The target is an anti-sigma factor antagonist from an unclassified Candidatus Omnitrophota organism, possibly a single domain of it.

Target sequence: MKIRQSDINGIKVLDVEGDVNMDNSQELRAVLKQLVKDGVKKLLVDLSGSNYIDSSCLATFIEMRKKMNEIDGNIYISSVSGKVKGIFEVSKVDTLFKIFSSKKEALEQI

Starting nanobody, numbered sequentially along its chain: QVQLQESGGGLVQPGGSLRLSCAASGLTFSNAFLSWYRQAPGKERELVATTFTGGDVTQYADSVKGRFTISRDNAKNTVSLQMNSLKPEDTAVYYCNLLRLANYEYYNYWGQGTQVTVSS

Backbone model:
Amino acid sequence: MKIRQSDINGIKVLDVEGDVNMDNSQELRAVLKQLVKDGVKKLLVDLSGSNYIDSSCLATFIEMRKKMNEIDGNIYISSVSGKVKGIFEVSKVDTLFKIFSSKKEALEQI
Amino acid sequence: QVQLQESGGGLVQPGGSLRLSCAASGLTFSNAFLSWYRQAPGKERELVATTFTGGDVTQYADSVKGRFTISRDNAKNTVSLQMNSLKPEDTAVYYCNLLRLANYEYYNYWGQGTQVTVSS
Repeated sequence: MKIRQSDINGIKVLDVEGDVNMDNSQELRAVLKQLVKDGVKKLLVDLSGSNYIDSSCLATFIEMRKKMNEIDGNIYISSVSGKVKGIFEVSKVDTLFKIFSSKKEALEQI
Repeated sequence: QVQLQESGGGLVQPGGSLRLSCAASGLTFSNAFLSWYRQAPGKERELVATTFTGGDVTQYADSVKGRFTISRDNAKNTVSLQMNSLKPEDTAVYYCNLLRLANYEYYNYWGQGTQVTVSS
């Protein structure tokens, strides 16, 4: 799994490449926790490069949503496709987040 | 086979309290979301509360925040929903849900539901 960071129009963007599983989900968690500590208020996680996320990853997104809300920030998700889209829909995680079809759409609306 | 059984539903007056319980058999809780959903007549099933077995990850629907508390007891393999200050709009069938996504395996189990009716 690879995580790339960028800043676009005041939005911190994380591009996640590869599967997020029990062996590597703590790496993503650590990155997200540091961004909250740094005071990031607009965070977009793009999943276009990911074909699988596990329950630990979903739990991390929920935890980070709570932490971001505590500092008046927001976390957004984009480019959920394939099996990842099915996971979000069945788990109802999609009811907790604004999920955009693409990174471009997300950046235009945030 | 994993089976979920809800209990604790019933008829209660507005402002009252109920405690729902959900017992799992067929596996212990591990890397799973444990959730309560509800469905009122003529409405879609909606998430009420969720918690994760491996951490302090708890979320509530806005309509129940401050009134409902989800909790779990790993030793009893149960998840509970304490419902206080109940309102007529809380009337619904409440469902327990277990969702586990691990090792590229998907498990999504539902209980049969328990009726909660809030009426004077």

Every structure and every verdict on binding here comes from computation, not experiment.

What happens when Y104F removes a hydroxyl from the binder's CDR3? The modelled interaction gets much weaker. Tyr104 lies against the target's Asp19 and Tyr52, hydrogen bonding to Asp19 and, through its own backbone, to Tyr52. With phenylalanine, no reliable pose emerges, which suggests that the hydroxyl helps anchor the starting design.

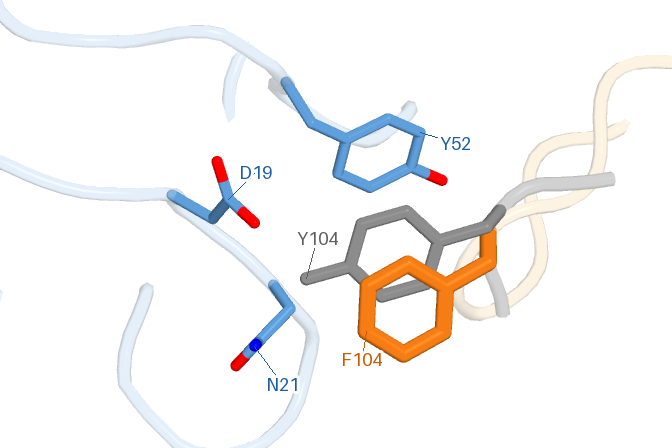
Y104F laid onto the earlier pose near target Asp19, Asn21 and Tyr52, with the old side chain gray, the new one orange and target residues blue. In every panel, a dashed line is a polar contact in that particular model; only those that persist from model to model count as bonds in the text.

How does the binder fare with F33N in CDR1 and L101V in CDR3? It is inferior to the starting design by the score. Phe33 covers the target's Ser55, Leu58, Ala59 and Ile62, while Leu101 touches Asp54, Ser55 and Ile87 and hydrogen bonds to Ser55 through its backbone. The variant cannot be placed with confidence. Both replacements are smaller and may cover this largely nonpolar patch poorly.

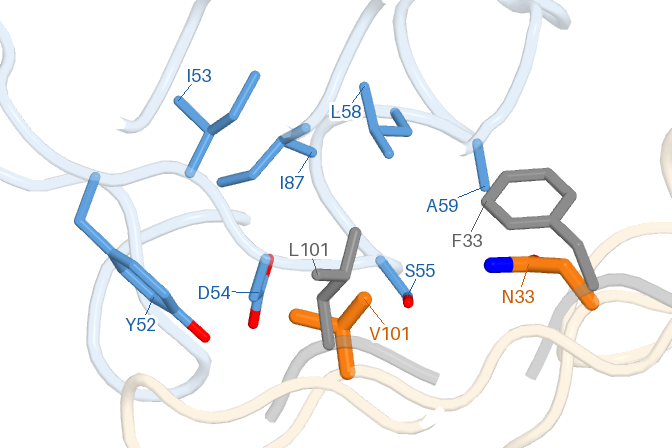
L101V and F33N laid onto the earlier pose, with target Asp54, Ser55, Leu58, Ala59 and Ile87.

What do L99S and L101H, both in CDR3, achieve? The score is essentially unchanged, so the starting design remains the current lead. Ser99 gives up leucine's contact with target Ser91, but His101 still reaches Asp54 and Ile87 and keeps the backbone bonds to Ser55. The pose shifts, and binder Phe33 trades the target's Ser55 and Ala59 for Ser91 and Val93, so gains may offset losses.

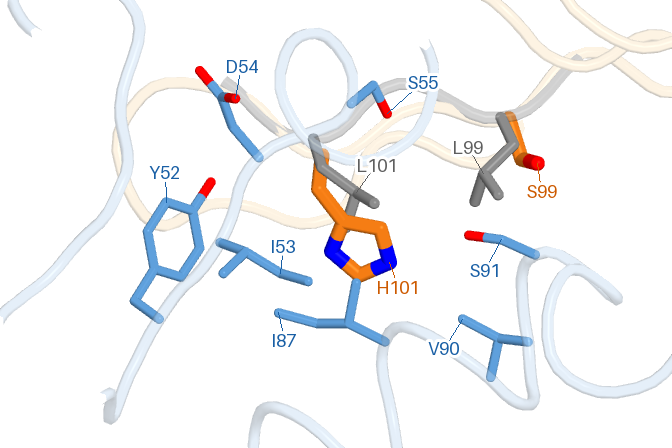
L101H and L99S with target Asp54, Ser55, Ile87, Val90 and Ser91.

Where does F33W together with L101I leave the design? The modelled interaction gets weaker. No dependable pose replaces the contacts of Phe33 and Leu101 around target Ser55. Tryptophan adds bulk and isoleucine branches next to the backbone. Either could disturb the fit, and this round cannot separate them.

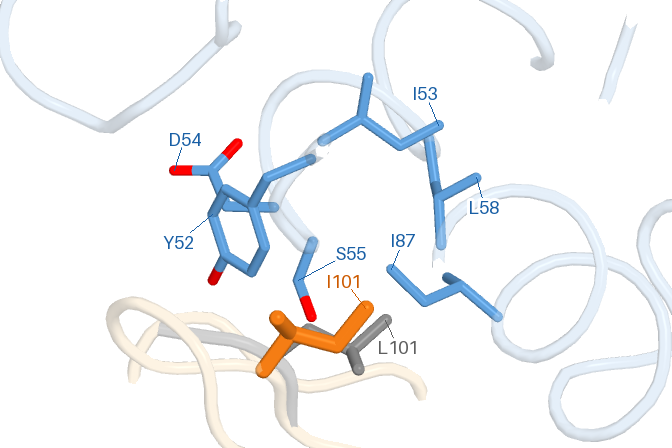
L101I laid onto the earlier pose, with target Asp54, Ser55, Leu58 and Ile87.

What follows from N31M in CDR1 and E105M in CDR3? By the score, very little changes, and neither is kept. Met31 retains the backbone hydrogen bond to target Ser55, which needs no particular side chain, and adds packing against Met22 and Ser56. Residue 105 only grazes the target's Tyr52 before and after. Contact with target Val90 passes from binder Asn108 to Leu99.

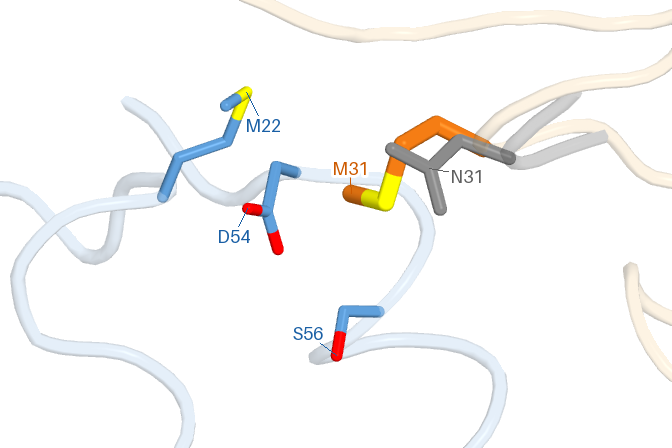
N31M with target Met22, Asp54 and Ser56.

How does CDR3 respond to L99G, L101T and Y104N? The variant comes out about level with the current lead and is not adopted. It sits differently, however: Gly99 has no stable contact, Thr101 moves to the target's Lys92 and Leu96, and the backbone of Asn104 bonds to Arg65. The tie therefore does not show that the original pose tolerates these residues.

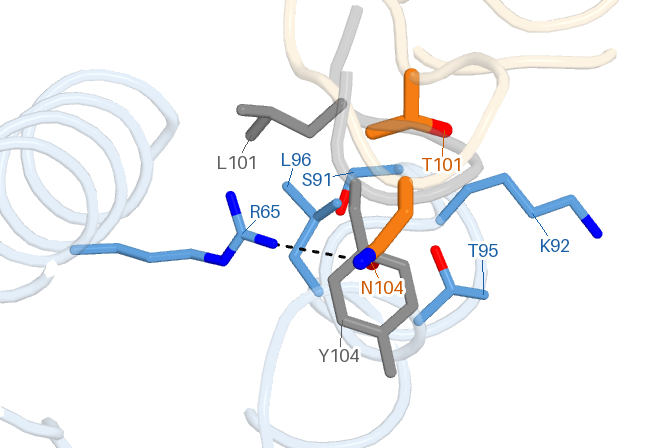
L101T and Y104N near target Arg65, Lys92 and Leu96, with the old binder laid onto the new pose.

What is the effect of Y104L alone? The design is far inferior by the score. Leucine has neither the hydroxyl to bond with target Asp19 nor a ring to lay against target Tyr52, and the pose becomes uncertain. As with phenylalanine, a purely nonpolar side chain seems insufficient here in the starting arrangement.

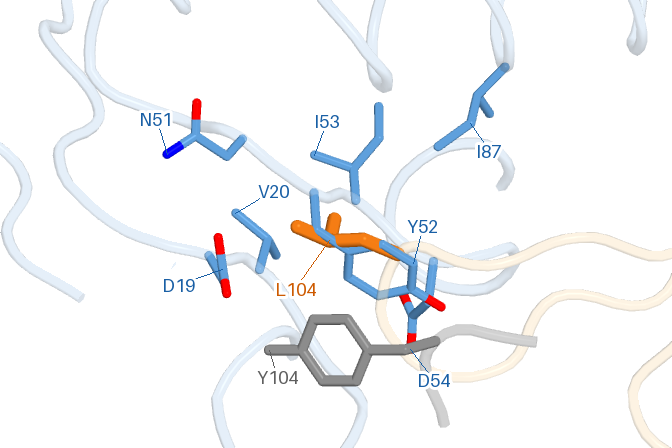
Y104L laid onto the earlier pose, with target Asp19, Tyr52, Ile53 and Asp54.

What comes of F52Y and G55R in CDR2? The modelled interaction gets stronger, and this variant becomes the current lead. Binder Tyr52 covers the target's Ser55, Ser56 and Ala59, just as phenylalanine does. Where glycine offers no steady contact, Arg55 forms a salt bridge with target Glu63 and hydrogen bonds to Thr60 and the backbone of Ser56. It also rests against the target's Arg29, despite their like charges. Binder Val57 picks up Glu63 too. The new polar contacts are a plausible cause, although neither mutation is tested alone.

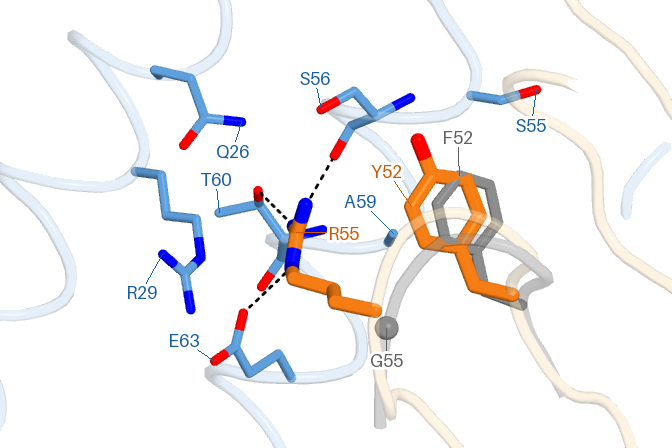
F52Y and G55R with target Arg29, Ser55, Ser56, Ala59, Thr60 and Glu63.

What if Y52F is combined with R100N and N108R in CDR3? The result is far inferior to the current lead by the score. In the lead, binder Tyr52 packs around target Ser56, Arg100 merely brushes Ser55, and Asn108 touches Val90. The variant has no trustworthy pose. Since the starting design docks with Phe52, that reversal alone is a doubtful explanation.

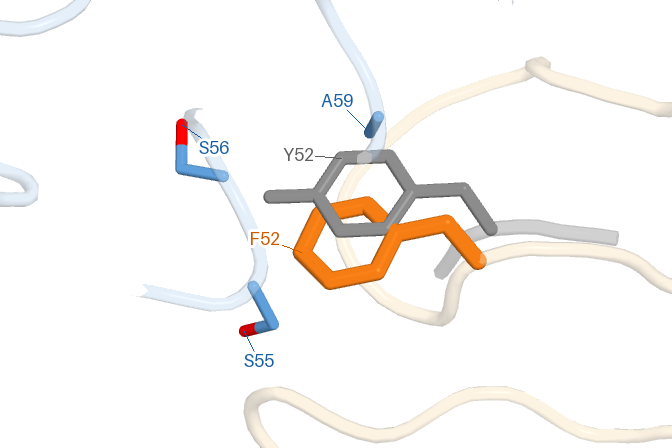
Y52F with target Ser55, Ser56 and Ala59.

How does R55H in CDR2 compare? It is superior by the score and takes over as the current lead. His55 packs against the target's Arg29, Ala59 and Glu63, hydrogen bonding to Glu63 and the backbone of Ala59. The salt bridge goes, as do some contacts elsewhere, including the backbone bond from binder Asn31 to target Ser55. A mostly neutral ring may help by keeping a link to Glu63 without placing positive charge beside Arg29.

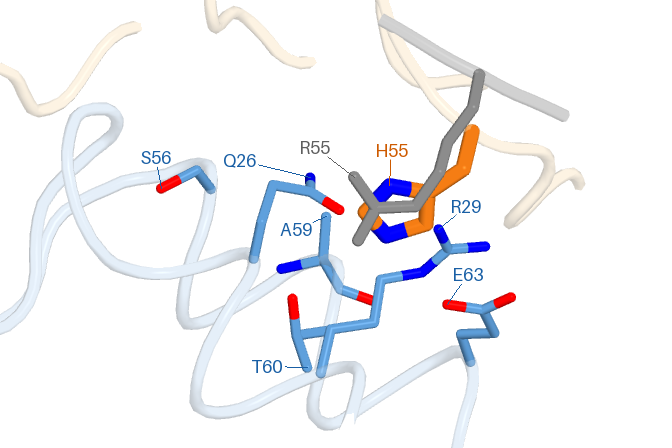
R55H with target Arg29, Ala59, Thr60 and Glu63.

What do V57R in CDR2 and L101I in CDR3 do? They make the modelled interaction much weaker. Val57 sits against the target's Ala59, Ile62 and Glu63, and Leu101 against Asp54 and Ile87. The variant yields no convincing pose. Arginine may be too long for valine's site, but isoleucine at 101 has already accompanied a loss, so the cause stays open.

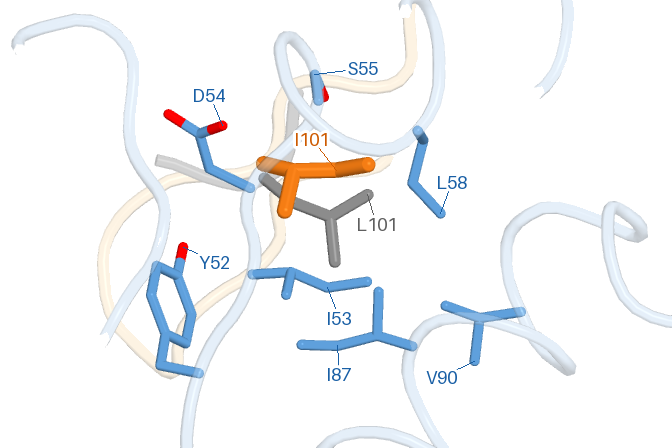
L101I laid onto the earlier pose, with target Asp54, Ser55, Ile87 and Val90.

How do H55G, E105G and Y106E, spanning CDR2 and CDR3, turn out? By the score, the variant is far inferior. Gly55 loses all of histidine's contacts with the target's Arg29, Ala59 and Glu63, and binder Val57 lets go of Glu63. Gly105 loses only a glancing touch on target Tyr52, while Glu106 still meets Val90, though a charge suits that nonpolar residue poorly. Emptying position 55 is the most visible loss and probably contributes.

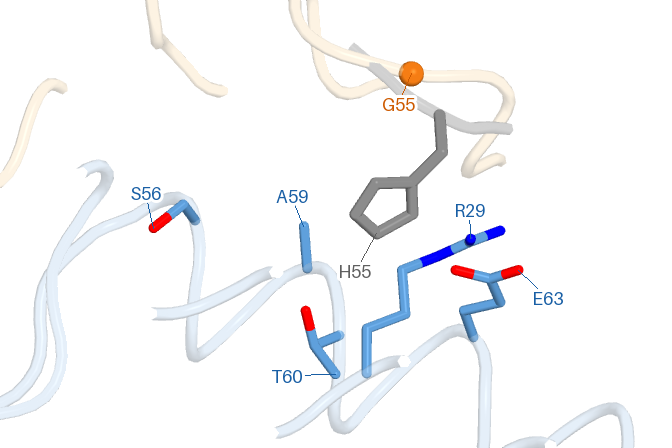
H55G with target Arg29, Ala59, Thr60 and Glu63.

What happens when F33W and L101I are joined by N103G in CDR3? The modelled interaction becomes much weaker. Yet Trp33 keeps phenylalanine's contacts and adds a hydrogen bond to the backbone of target Ser55, Ile101 additionally reaches Leu58, and Gly103 makes a backbone bond with Ile53. Meanwhile, binder His55 stops packing against Ala59 and Glu63, and Ala102 loses its bond to target Tyr52. These mixed changes do not readily explain so large a drop.

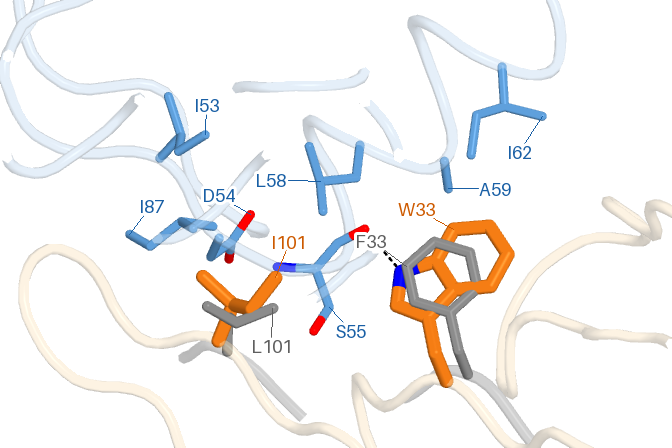
L101I and F33W with target Ile53, Ser55, Leu58, Ala59, Ile62 and Ile87.

How do the methionines of H55M and Y106M perform? The pair is inferior to the current lead by the score. Met106 keeps tyrosine's contact with target Val90. Met55 still packs against Ala59 and Glu63, but no longer hydrogen bonds to them or touches Arg29. This hints that position 55 needs polar groups as well as bulk, though the lost ring at 106 may also matter.

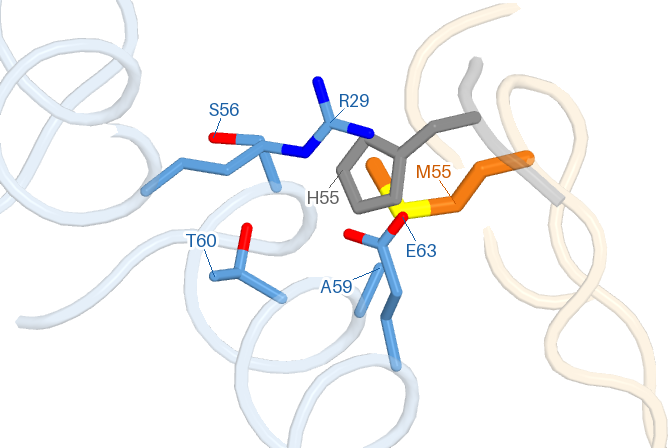
H55M with target Arg29, Ala59, Thr60 and Glu63.

What results from F33L, H55R and L101F, one mutation in each CDR? The modelled interaction gets much stronger, making this the current lead. Leu33 keeps the target's Ser55 and Leu58 but releases Ala59 and Ile62. Phe101 spreads across Asp54, Ser55, Leu58 and Ile87, though without leucine's backbone bonds, and binder Asn31 gains hydrogen bonds to Ser55. Arg55 restores the salt bridge to Glu63 and the bond to Thr60.

Because arginine alone trails histidine in the earlier comparison, the gain probably involves the other mutations: a smaller residue at 33 may make room for a ring at 101. Binder Tyr104 also loses its bond to target Asp19, so that bond is not needed in every design.

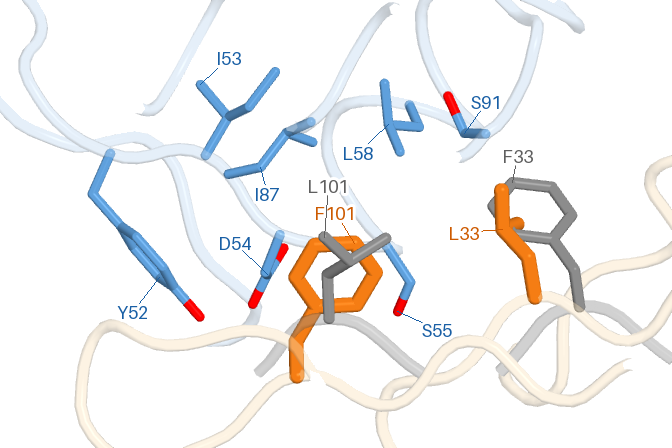
L101F and F33L with target Asp54, Ser55, Leu58, Ile87 and Ser91.

What does L33S in CDR1 do on its own? The variant is far inferior by the score and is set aside. Leucine's packing against the target's Ser55 and Leu58 disappears, the binder takes a different pose, and Ser33 only skims Ser91. Position 33 appears to need a nonpolar side chain of some size.

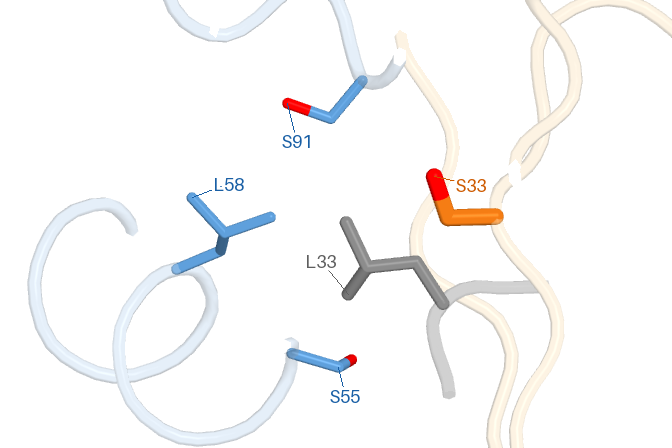
L33S with target Ser55, Leu58 and Ser91.

The best design overall carries F33L, F52Y, G55R and L101F. It is far superior to the start by the score, and its interface is predicted with confidence.

Final sequence: QVQLQESGGGLVQPGGSLRLSCAASGLTFSNALLSWYRQAPGKERELVATTYTGRDVTQYADSVKGRFTISRDNAKNTVSLQMNSLKPEDTAVYYCNLLRFANYEYYNYWGQGTQVTVSS

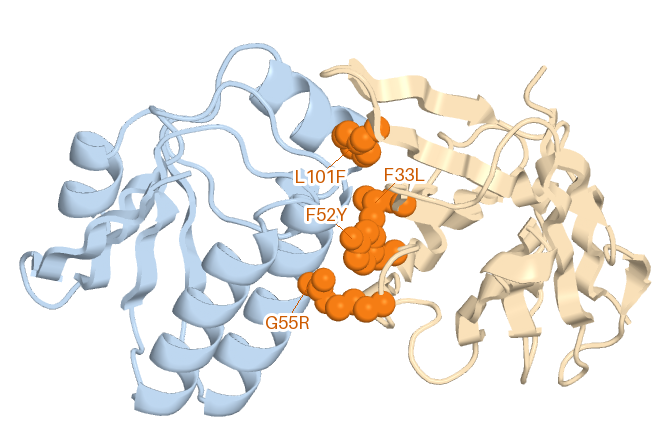
The final complex, with the target pale blue, the binder pale orange and side chains that differ from the start as orange spheres.

The predictions favor nonpolar cover over the target's Ser55, Leu58 and Ile87, best supplied by binder Leu33 and Phe101 together, with Asn31 hydrogen bonding to Asp54 and Ser55 alongside. In CDR2, they favor an aromatic ring at 52 and a compact Val57 over target Ala59, plus arginine or histidine at 55 to bond with Glu63. In CDR3, Tyr104 packs against the target's Tyr52, Glu105 pairs with Lys83 in the final model, and Leu99, Tyr106 and Asn108 cover Val90.

The predictions argue most directly against serine at 33 and against phenylalanine or leucine at 104, the latter two tested only in the starting design. Asparagine or tryptophan at 33, valine or isoleucine at 101, glycine or methionine at 55 and arginine at 57 also look unpromising, but each is seen only alongside other mutations.